Q: The target is a 4'-phosphopantetheinyl transferase from an unclassified Streptococcus.

Target sequence: MIYGHGIDIQNFERTRVLLEKYDSIMVDLIYTENEWKFIKQCNTDCIFRATLLFSLKESASKALGTGFRGIKYSDIEIKIEKQAYILNIKEGLFKDNFNALLSFTCDRNNIYTSVILEVEYE

Starting nanobody, numbered sequentially along the chain: QVQLVESGGGSVQAGGSLRLSCAASGVDRGRVAMGWFRQAPGKQREFVAAINIPSGSTYYADSVKGRFTITRDNAKNTMYLQMDSLKPEDTAVYYCNARELPSDLSVYEYWGQGTQVTVSS

Predicted complex (target, then binder):
């Protein structure tokens, strides 16, 4: 059963400005430690990774129907496993067990993301 | 519309304590870092302390570590700076700062009007 769907668009230049202008305090508002490690491991893809992860988290919050009111950015984590992006939601925040379907595309200026949350039957 | 209102400044003798408050309105607590900067006459504005409002993580300039403590009261949308063991070199105008991240990665930065702290020998 589909629980929710969220879509989002994010601009590469705004991400570049964030990463160049602001300190670790702003980074800590957005990304988990593991997400930041993944972003920093790149040589040339840091802006792409940062923009993608932020947009996926925004899409996820929309699919949950909460936005980030009552949950933190750190309550949603994007993990990378074998070239796939996996959504994790902090245990105990919701009674439902979610299966997440993530997709994205980009053009020259922006990343576009989509998150569908399904309720799992176990 | 974000508004930041400082209070608690004043004059104190060296070794004394003051507690600054910053009441915030219009911020999204899920996406804001708050903090204090100070500016002494003839000097550049310098970082003092900050707090990640959602997580409670704190950050301090080396010159104030162990003497100053930043805390938050999320129910009142208020941030506090407890300043202990004050020194004459802590004399400055103290500014409350908020940095808010909306859903499009634009960073909005807001400043209070400042409150004077004077530490006499």
């Amino acid at each position: 059963m589909i629980y929710g769907h969220g879509i989002d668009i994010q601009n590469f230049e705004r991400t570049r400005v964030l990463l160049e202008k602001y300190d670790s305090i702003m980074v800590d508002l957005i990304y988990t430690e593991n997400e930041w490690k993944f972003i920093k491991q790149c040589n040339t893809d840091c802006i792409f990774r940062a923009t993608l992860l932020f947009s996926l988290k925004e899409s996820a919050s929309k699919a949950l129907g909460t936005g980030f009111r009552g949950i933190k950015y750190s309550d949603i984590e994007i993990k990378i496993e074998k070239q796939a992006y996996i959504l994790n939601i902090k245990e105990g925040l919701f009674k439902d067990n979610f299966n997440a379907l993530l997709s994205f595309t980009c053009d020259r200026n922006n990343i576009y993301t989509s998150v569908i949350l399904e309720v799992e039957y176990e | 519309q974000v508004q930041l209102v400082e209070s608690g400044g004043g004059s104190v003798q060296a070794g004394g304590s003051l507690r600054l408050s910053c009441a915030a309105s219009g911020v999204d607590r899920g996406r804001v870092a708050m903090g204090w900067f100070r500016q002494a006459p003839g000097k550049q504005r310098e970082f003092v302390a900050a707090i990640n409002i959602p997580s409670g993580s704190t950050y301090y300039a080396d010159s104030v570590k162990g003497r100053f403590t930043i805390t938050r009261d999320n129910a009142k949308n208020t941030m506090y700076l407890q300043m202990d063991s004050l020194k004459p070199e802590d004399t400055a105008v103290y500014y409350c700062n908020a940095r808010e991240l909306p859903s499009d990665l634009s960073v909005y930065e807001y400043w209070g009007q400042g409150t004077q702290v004077t530490v006499s020998s």

A: Every structure and binding effect here is computed, not measured.

Q: The first round pairs p.Ala33Trp in the binder's CDR1 with p.Pro54Phe in CDR2. Both old residues touch target Leu29, and the proline also meets Lys72. Worth it?

A: Probably not; binding is predicted to fall sharply, and no reliable complex emerges. Aromatic rings may be too bulky around target Leu29, though either edit could be responsible. The starting design remains the template, the best so far on which edits are made.

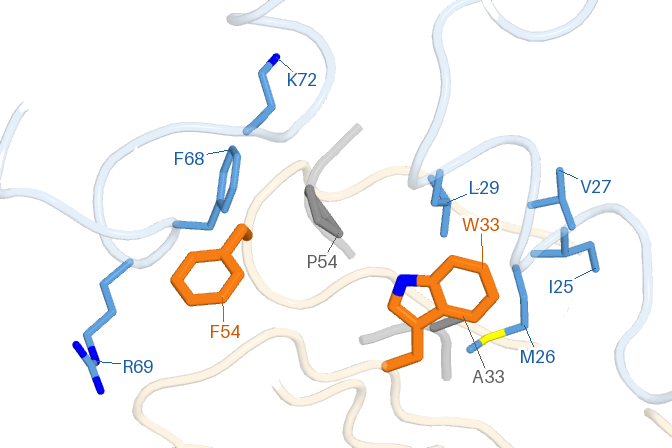
p.Ala33Trp and p.Pro54Phe near target Leu29 and Lys72, with old side chains gray, new ones orange and target residues blue. Dashes in these pictures mark polar contacts in a single prediction; the discussion ignores those that don't recur across predictions.

Q: Binder Ser57 in CDR2 has no lasting target contact. Is p.Ser57Arg worth pursuing?

A: Yes, it is predicted to bind better, and becomes the template. The long, positive arginine forms a salt bridge with target Asp28, which likely explains the gain. Binder Arg31 also picks up a hydrogen bond to target Tyr73.

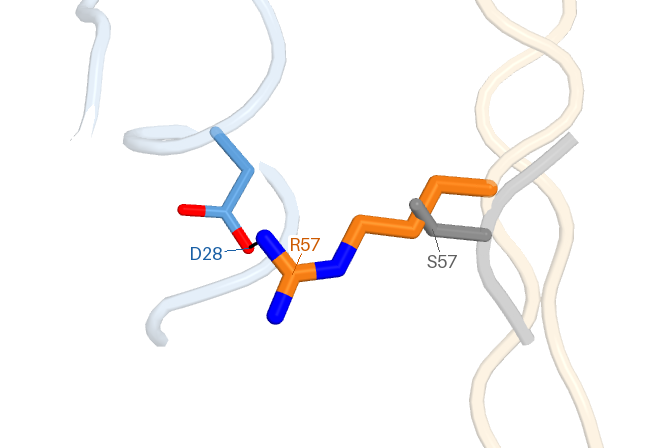
p.Ser57Arg beside target Asp28.

Q: Binder Gly30 in CDR1 grazes target Phe68 and Tyr73, while Leu105 in CDR3 rests against target Thr15 and Phe54. What do p.Gly30Leu and p.Leu105Met do?

A: They strengthen predicted binding, and both enter the template. Leu30 lies along the target loop at Arg69 and Gly70, and flexible Met105 extends its reach to target Leu18 and Ile30. Binder Arg31 and Leu101 also settle against target Tyr73. Burying more nonpolar surface probably helps, but the credit cannot be divided.

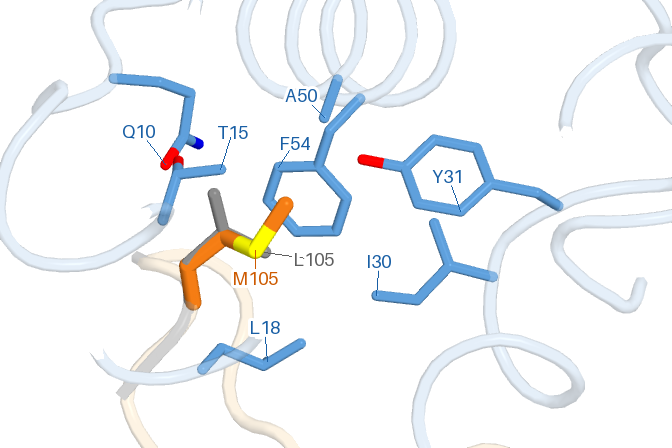
p.Leu105Met among target Thr15, Leu18, Ile30 and Phe54.

Q: Binder Leu30 touches target Arg69 and Gly70, Arg31 hydrogen-bonds to target Tyr73, Tyr59 meets target Ile25 and hydrogen-bonds to Asp28, and Ser106 brushes target Arg14. Is binding better with p.Leu30Asn, p.Arg31Gly, p.Tyr59Phe and p.Ser106Met?

A: No, it is predicted to be worse, so the template stays. Asn30 bonds to the backbone of target Phe68 and Met106 leans on target Arg14. However, Gly31 gives up the hold on target Tyr73, and Phe59 lacks the hydroxyl that bonded to target Asp28. Those losses may outweigh the gains.

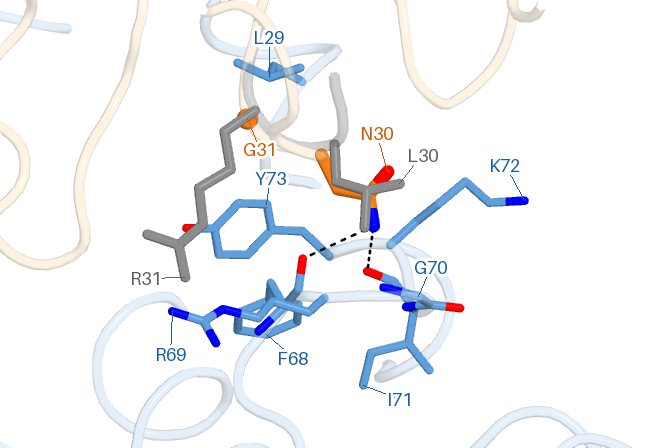
p.Leu30Asn and p.Arg31Gly by the target stretch from Phe68 to Tyr73.

Q: Binder Pro102 in CDR3 only skims target Phe54 and Tyr73. Is p.Pro102Gly worth it?

A: Probably, yes. A gain is predicted, and Gly102 joins the template. The contacts are unchanged and do not explain it; perhaps removing proline's backbone constraint lets the loop settle.

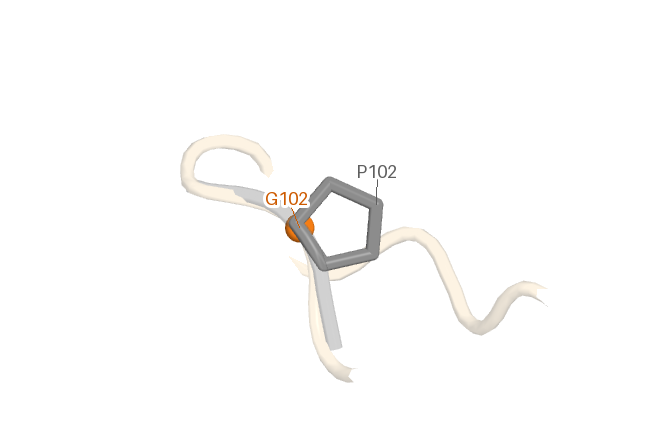
p.Pro102Gly, with no target residue close enough to draw.

Q: In CDR1, binder Arg29 has no persistent partner and Val32 grazes target Leu29. Is the variant with p.Arg29Leu and p.Val32Ala worth pursuing?

A: Not for binding; little change is expected, and the template stands. Binder Asn52 gains contact with target Leu29, but the edited residues remain peripheral, which may be why they matter little.

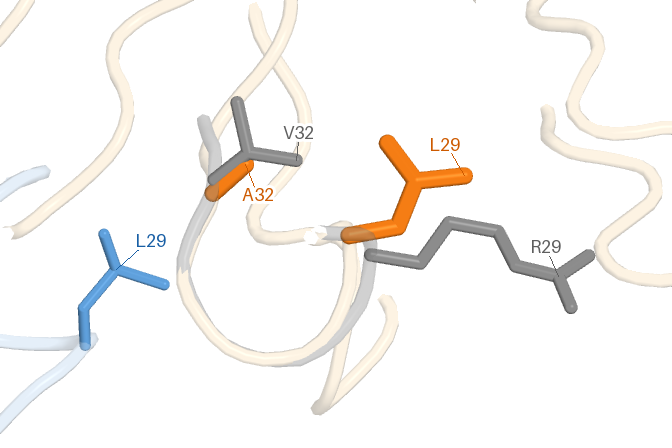
p.Val32Ala and p.Arg29Leu, shown with target Leu29.

Q: Binder Arg31 engages target Glu58 and Tyr73. Binder Asp28, Gly102 and Ser106 lightly touch the target, at Phe68, at Phe54 and Tyr73, and at Arg14 respectively. What do p.Asp28Asn, p.Arg31Lys, p.Gly102Lys and p.Ser106Thr do?

A: Together they strengthen predicted binding, and all enter the template. Asn28, whose amide can donate a hydrogen bond, bonds to the backbone of target Phe68. Lys31 lies against target Phe68 and Tyr73, Thr106 meets target Arg14, and Lys102 stays marginal. Binder Glu109 also bonds to target Tyr22. The salt bridges from binder position 31 to target Glu58 and from binder Asp104 to target Arg14 disappear, so a closer overall fit seems to compensate.

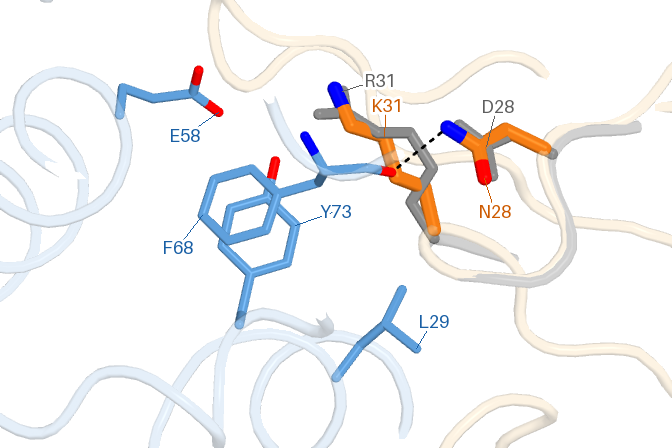
p.Arg31Lys and p.Asp28Asn near target Glu58, Phe68 and Tyr73.

Q: Binder Leu30 lines target Phe68 through Ile71. In CDR3, Thr106 meets target Arg14, Val107 sits against target Leu18, Tyr22 and Met26, and Glu109 bonds to that tyrosine. Is binding better with p.Leu30Val, p.Thr106Phe, p.Val107Met and p.Glu109Trp?

A: No, it is predicted to be far worse, with no dependable binding geometry, so the template is kept. The larger CDR3 side chains may crowd the target while valine shortens CDR1's reach, but no culprit is isolated.

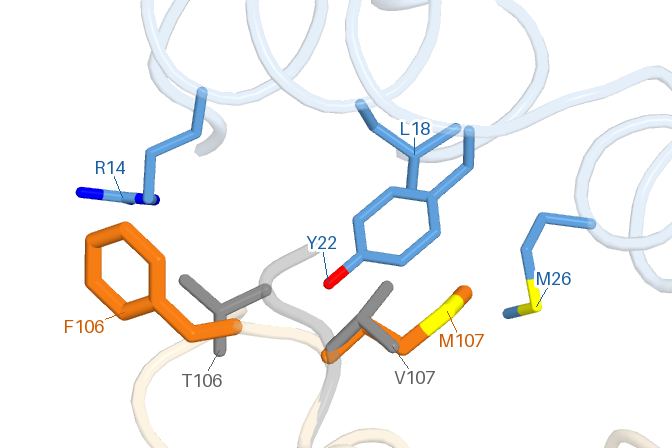
p.Val107Met and p.Thr106Phe, overlaid on the template's pose, near target Arg14, Leu18, Tyr22 and Met26.

Q: Binder Arg57 pairs with target Asp28, Leu101 contacts target Ile30, Phe54 and Tyr73, Asp104 holds target Arg14, and Val107 touches target Leu18, Tyr22 and Met26. Are p.Arg57Lys, p.Leu101Ile, p.Asp104Glu and p.Val107Pro worth it?

A: Probably not; predicted binding falls, and the template stays. Lys57 keeps the salt bridge and Glu104 keeps a backbone hydrogen bond to target Arg14. Ile101 trades target Phe54 for Met26, which Pro107 releases. Binder Thr106 and Glu109 lose their partners too, suggesting that proline may distort this end of CDR3.

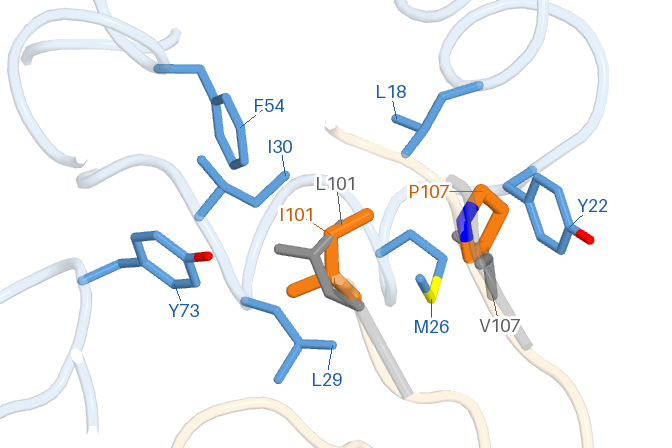
p.Leu101Ile and p.Val107Pro amid target Leu18, Tyr22, Met26, Ile30 and Phe54.

Q: Binder Pro54 rests against target Leu29 and Lys72, and Ser103 makes a backbone hydrogen bond with target Gln10. Is the variant with p.Pro54Thr and p.Ser103Ala worth pursuing?

A: No, it is predicted to bind worse and is set aside. Ala103 keeps the backbone bond, but Thr54 loses target Leu29. Proline's compact nonpolar ring may suit that leucine better, although the serine edit could contribute.

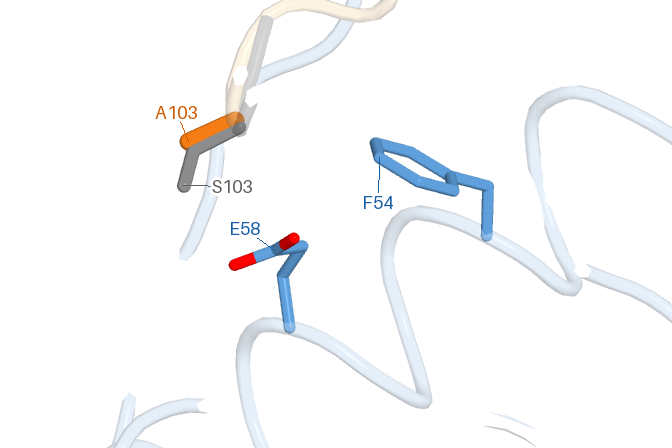
p.Ser103Ala near target Phe54 and Glu58.

Q: Binder Val107 nestles against target Leu18, Tyr22 and Met26. What does p.Val107Glu do?

A: It weakens predicted binding, so valine stays. Glu107 only brushes target Leu18, Lys21 and Met26, and binder Glu109 lets go of target Tyr22. A carboxylate is costly to bury and probably suits this greasy patch poorly, even with a lysine nearby.

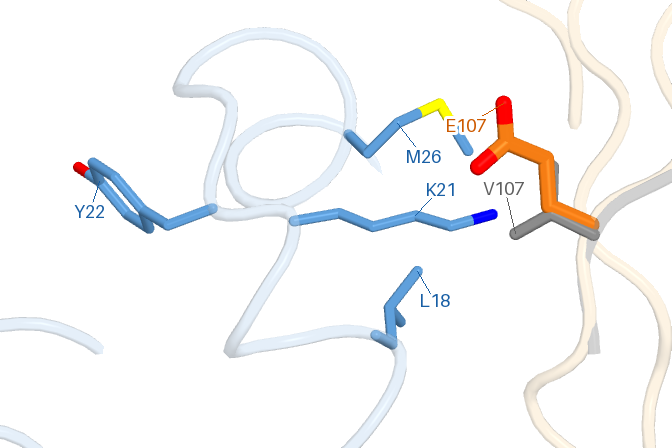
p.Val107Glu beside target Leu18, Lys21, Tyr22 and Met26.

Q: Binder Asn28 bonds to the backbone of target Phe68, and Leu101 touches target Ile30, Phe54 and Tyr73. Is binding better with p.Asn28Gln and p.Leu101Ile?

A: No, it is predicted to be about the same, and the template is unchanged. Gln28 makes the same bond, while Ile101 keeps those neighbors and adds target Leu29. Preserving the amide and the nonpolar bulk appears sufficient.

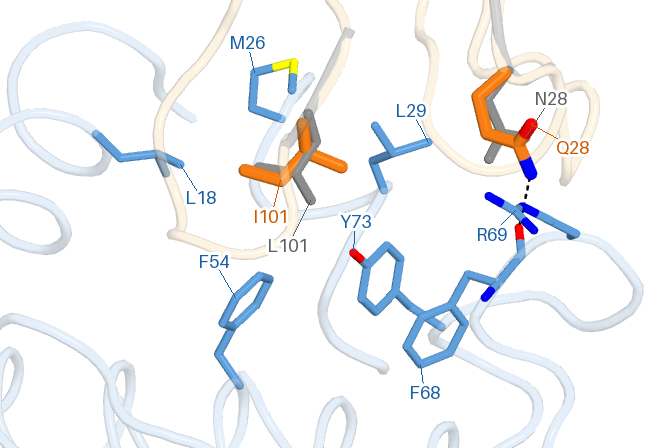
p.Leu101Ile and p.Asn28Gln with target Leu29, Phe54, Phe68 and Tyr73.

Q: Binder Ala33 skims target Ile25, Met26 and Leu29. Binder Asn52 and Tyr59 hydrogen-bond to target Asp28, the tyrosine also touching Ile25, and binder Asp104 holds target Arg14. Are p.Ala33Met, p.Asn52Tyr, p.Tyr59Val and p.Asp104Gln worth it?

A: Probably not; a steep drop is predicted, and none is kept. Tyr52 leans on target Ile25 and Asp28 without asparagine's bond, Met33 and Val59 find no stable partner, and Gln104 hardly reaches the target. Binder Phe47 loses target Ile25, and binder Arg99 loses its salt bridge to target Asp23. The grip on this whole stretch seems to loosen.

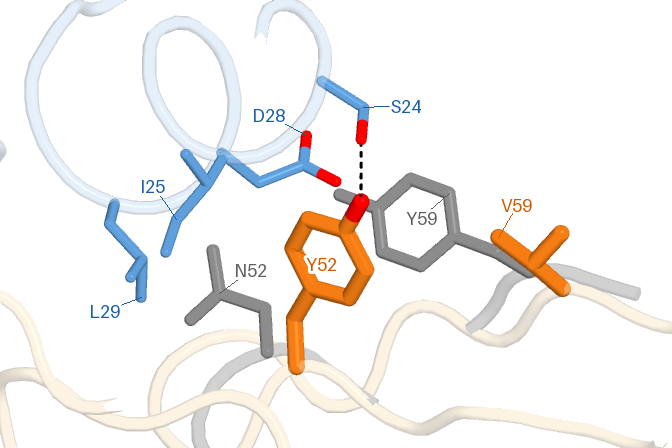
p.Asn52Tyr and p.Tyr59Val near target Ser24, Ile25, Asp28 and Leu29.

Q: Binder Leu30 follows target Phe68 through Ile71, and Asn52 bonds to the backbone of target Asp28. Is the variant with p.Leu30Tyr and p.Asn52Tyr worth pursuing?

A: No, weaker binding is predicted, and the template holds. Tyr30 keeps the same loop contacts, and Tyr52 bonds to the backbone of target Ser24 and Ile25. Yet binder Tyr59 loses target Ile25, and binder Arg99 again loses target Asp23 and Met26. Both variants containing Tyr52 disrupt Arg99, hinting that the ring displaces useful contacts.

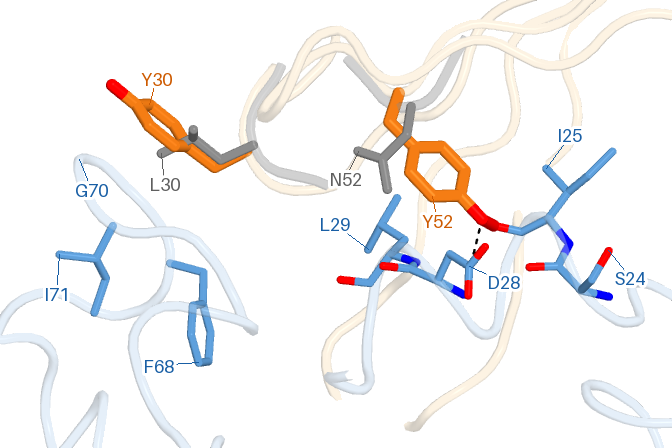
p.Leu30Tyr and p.Asn52Tyr with target Ile25, Asp28, Phe68 and Ile71.

Q: Binder Asn28, Asp104 and Glu109 hydrogen-bond with target Phe68, Arg14 and Tyr22 respectively, and binder Val32 grazes target Leu29. What do p.Asn28Gly, p.Val32Phe, p.Asp104Glu and p.Glu109Trp do?

A: They greatly weaken predicted binding and are dropped. Gly28 loses its contact, and Phe32 adds none. Glu104 and Trp109 retain their hydrogen bonds, though binder Arg99 slips off target Tyr22. The missing amide may matter, but the contacts do not fully explain so large a fall.

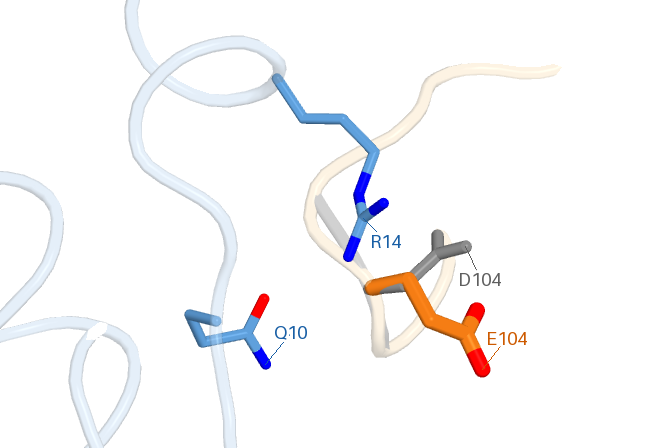
p.Asp104Glu near target Gln10 and Arg14.

Q: Binder Leu101 sits among target Ile30, Phe54 and Tyr73. Is binding better with p.Leu101Lys?

A: No, it is predicted to be far worse, so leucine stays. Lysine keeps those neighbors and also reaches target Leu18 and Met26, while binder Glu109 loses target Tyr22. The wider contact probably comes at the price of burying a charge in a hydrophobic pocket with no acidic partner.

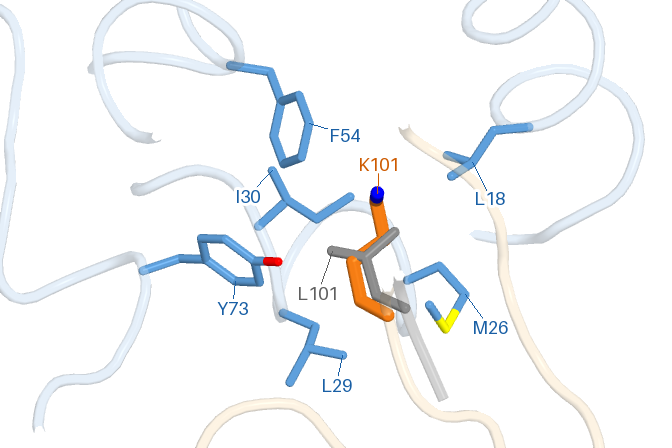
p.Leu101Lys among target Leu18, Met26, Ile30, Phe54 and Tyr73.

Q: Binder Lys31 lies against target Phe68 and Tyr73, and Lys102 brushes target Phe54. Are p.Lys31Arg and p.Lys102Pro, both returns to starting residues, worth it?

A: Probably not; a large loss is predicted, and the template stays. Arg31 keeps the aromatic contacts but approaches the like charge of target Arg69. Pro102 stays marginal, while binder Thr106 and Glu109 lose their partners. Repulsion and a stiffer loop may both contribute, the latter agreeing with the earlier gain from removing this proline.

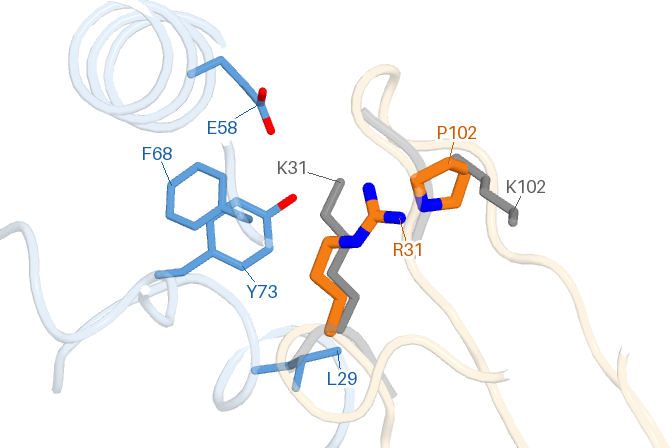
p.Lys31Arg and p.Lys102Pro near target Glu58, Phe68 and Tyr73.

Q: Binder Lys31 touches target Phe68 and Tyr73, and Thr106 touches target Arg14. Is the variant with p.Lys31Phe and p.Thr106Arg worth pursuing?

A: No, it is predicted to bind far worse and is not kept. Phe31 finds no lasting contact, binder Asn28 loses its bond, and binder Leu30 loses target Gly70 and Ile71, suggesting that CDR1 pulls away. Arg106 still touches target Arg14, though pairing positive side chains may add a penalty.

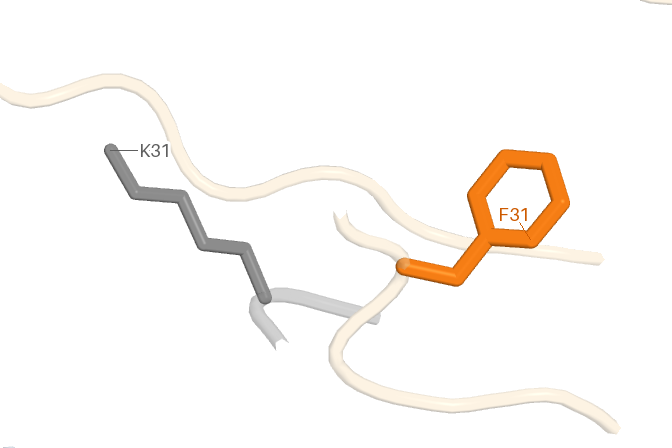
p.Lys31Phe, with the template overlaid on the variant's pose and no target residue close enough to draw.

Q: Which design is best overall?

A: The template from round seven, carrying p.Asp28Asn, p.Gly30Leu, p.Arg31Lys, p.Ser57Arg, p.Pro102Lys, p.Leu105Met and p.Ser106Thr. It is predicted to bind far better than the start, with a confidently modelled interface.

Its sequence is: QVQLVESGGGSVQAGGSLRLSCAASGVNRLKVAMGWFRQAPGKQREFVAAINIPSGRTYYADSVKGRFTITRDNAKNTMYLQMDSLKPEDTAVYYCNARELKSDMTVYEYWGQGTQVTVSS

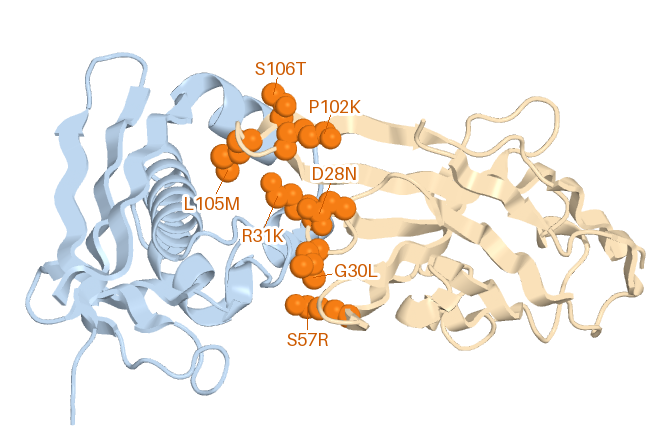
The final complex, with the target pale blue, the binder pale orange and side chains that differ from the start as orange spheres.

Q: What does this target want from a binder?

A: The predictions favor nonpolar CDR3 side chains against the target's helices: leucine or isoleucine at 101, methionine at 105 and valine at 107. Around them, binder Arg99 pairs with target Asp23, Glu109 bonds to target Tyr22, Ser103 meets target Gln10, and Asp104 and Thr106 meet target Arg14.

In CDR2, they favor a positive partner for target Asp28 at binder position 57, supported by hydrogen bonds from Asn52 and Tyr59. Binder Pro54 covers target Leu29, and framework Phe47 covers target Ile25. In CDR1, an amide at 28, leucine at 30 and lysine at 31 suit the target loop beginning at Phe68.

The clearest things to avoid, judging by single edits, are lysine at binder position 101, glutamate at 107 and proline at 102. Bulky replacements at 33, 52 and 54 and the loss of Tyr59's hydroxyl also look unfavorable, though those appear only alongside other edits.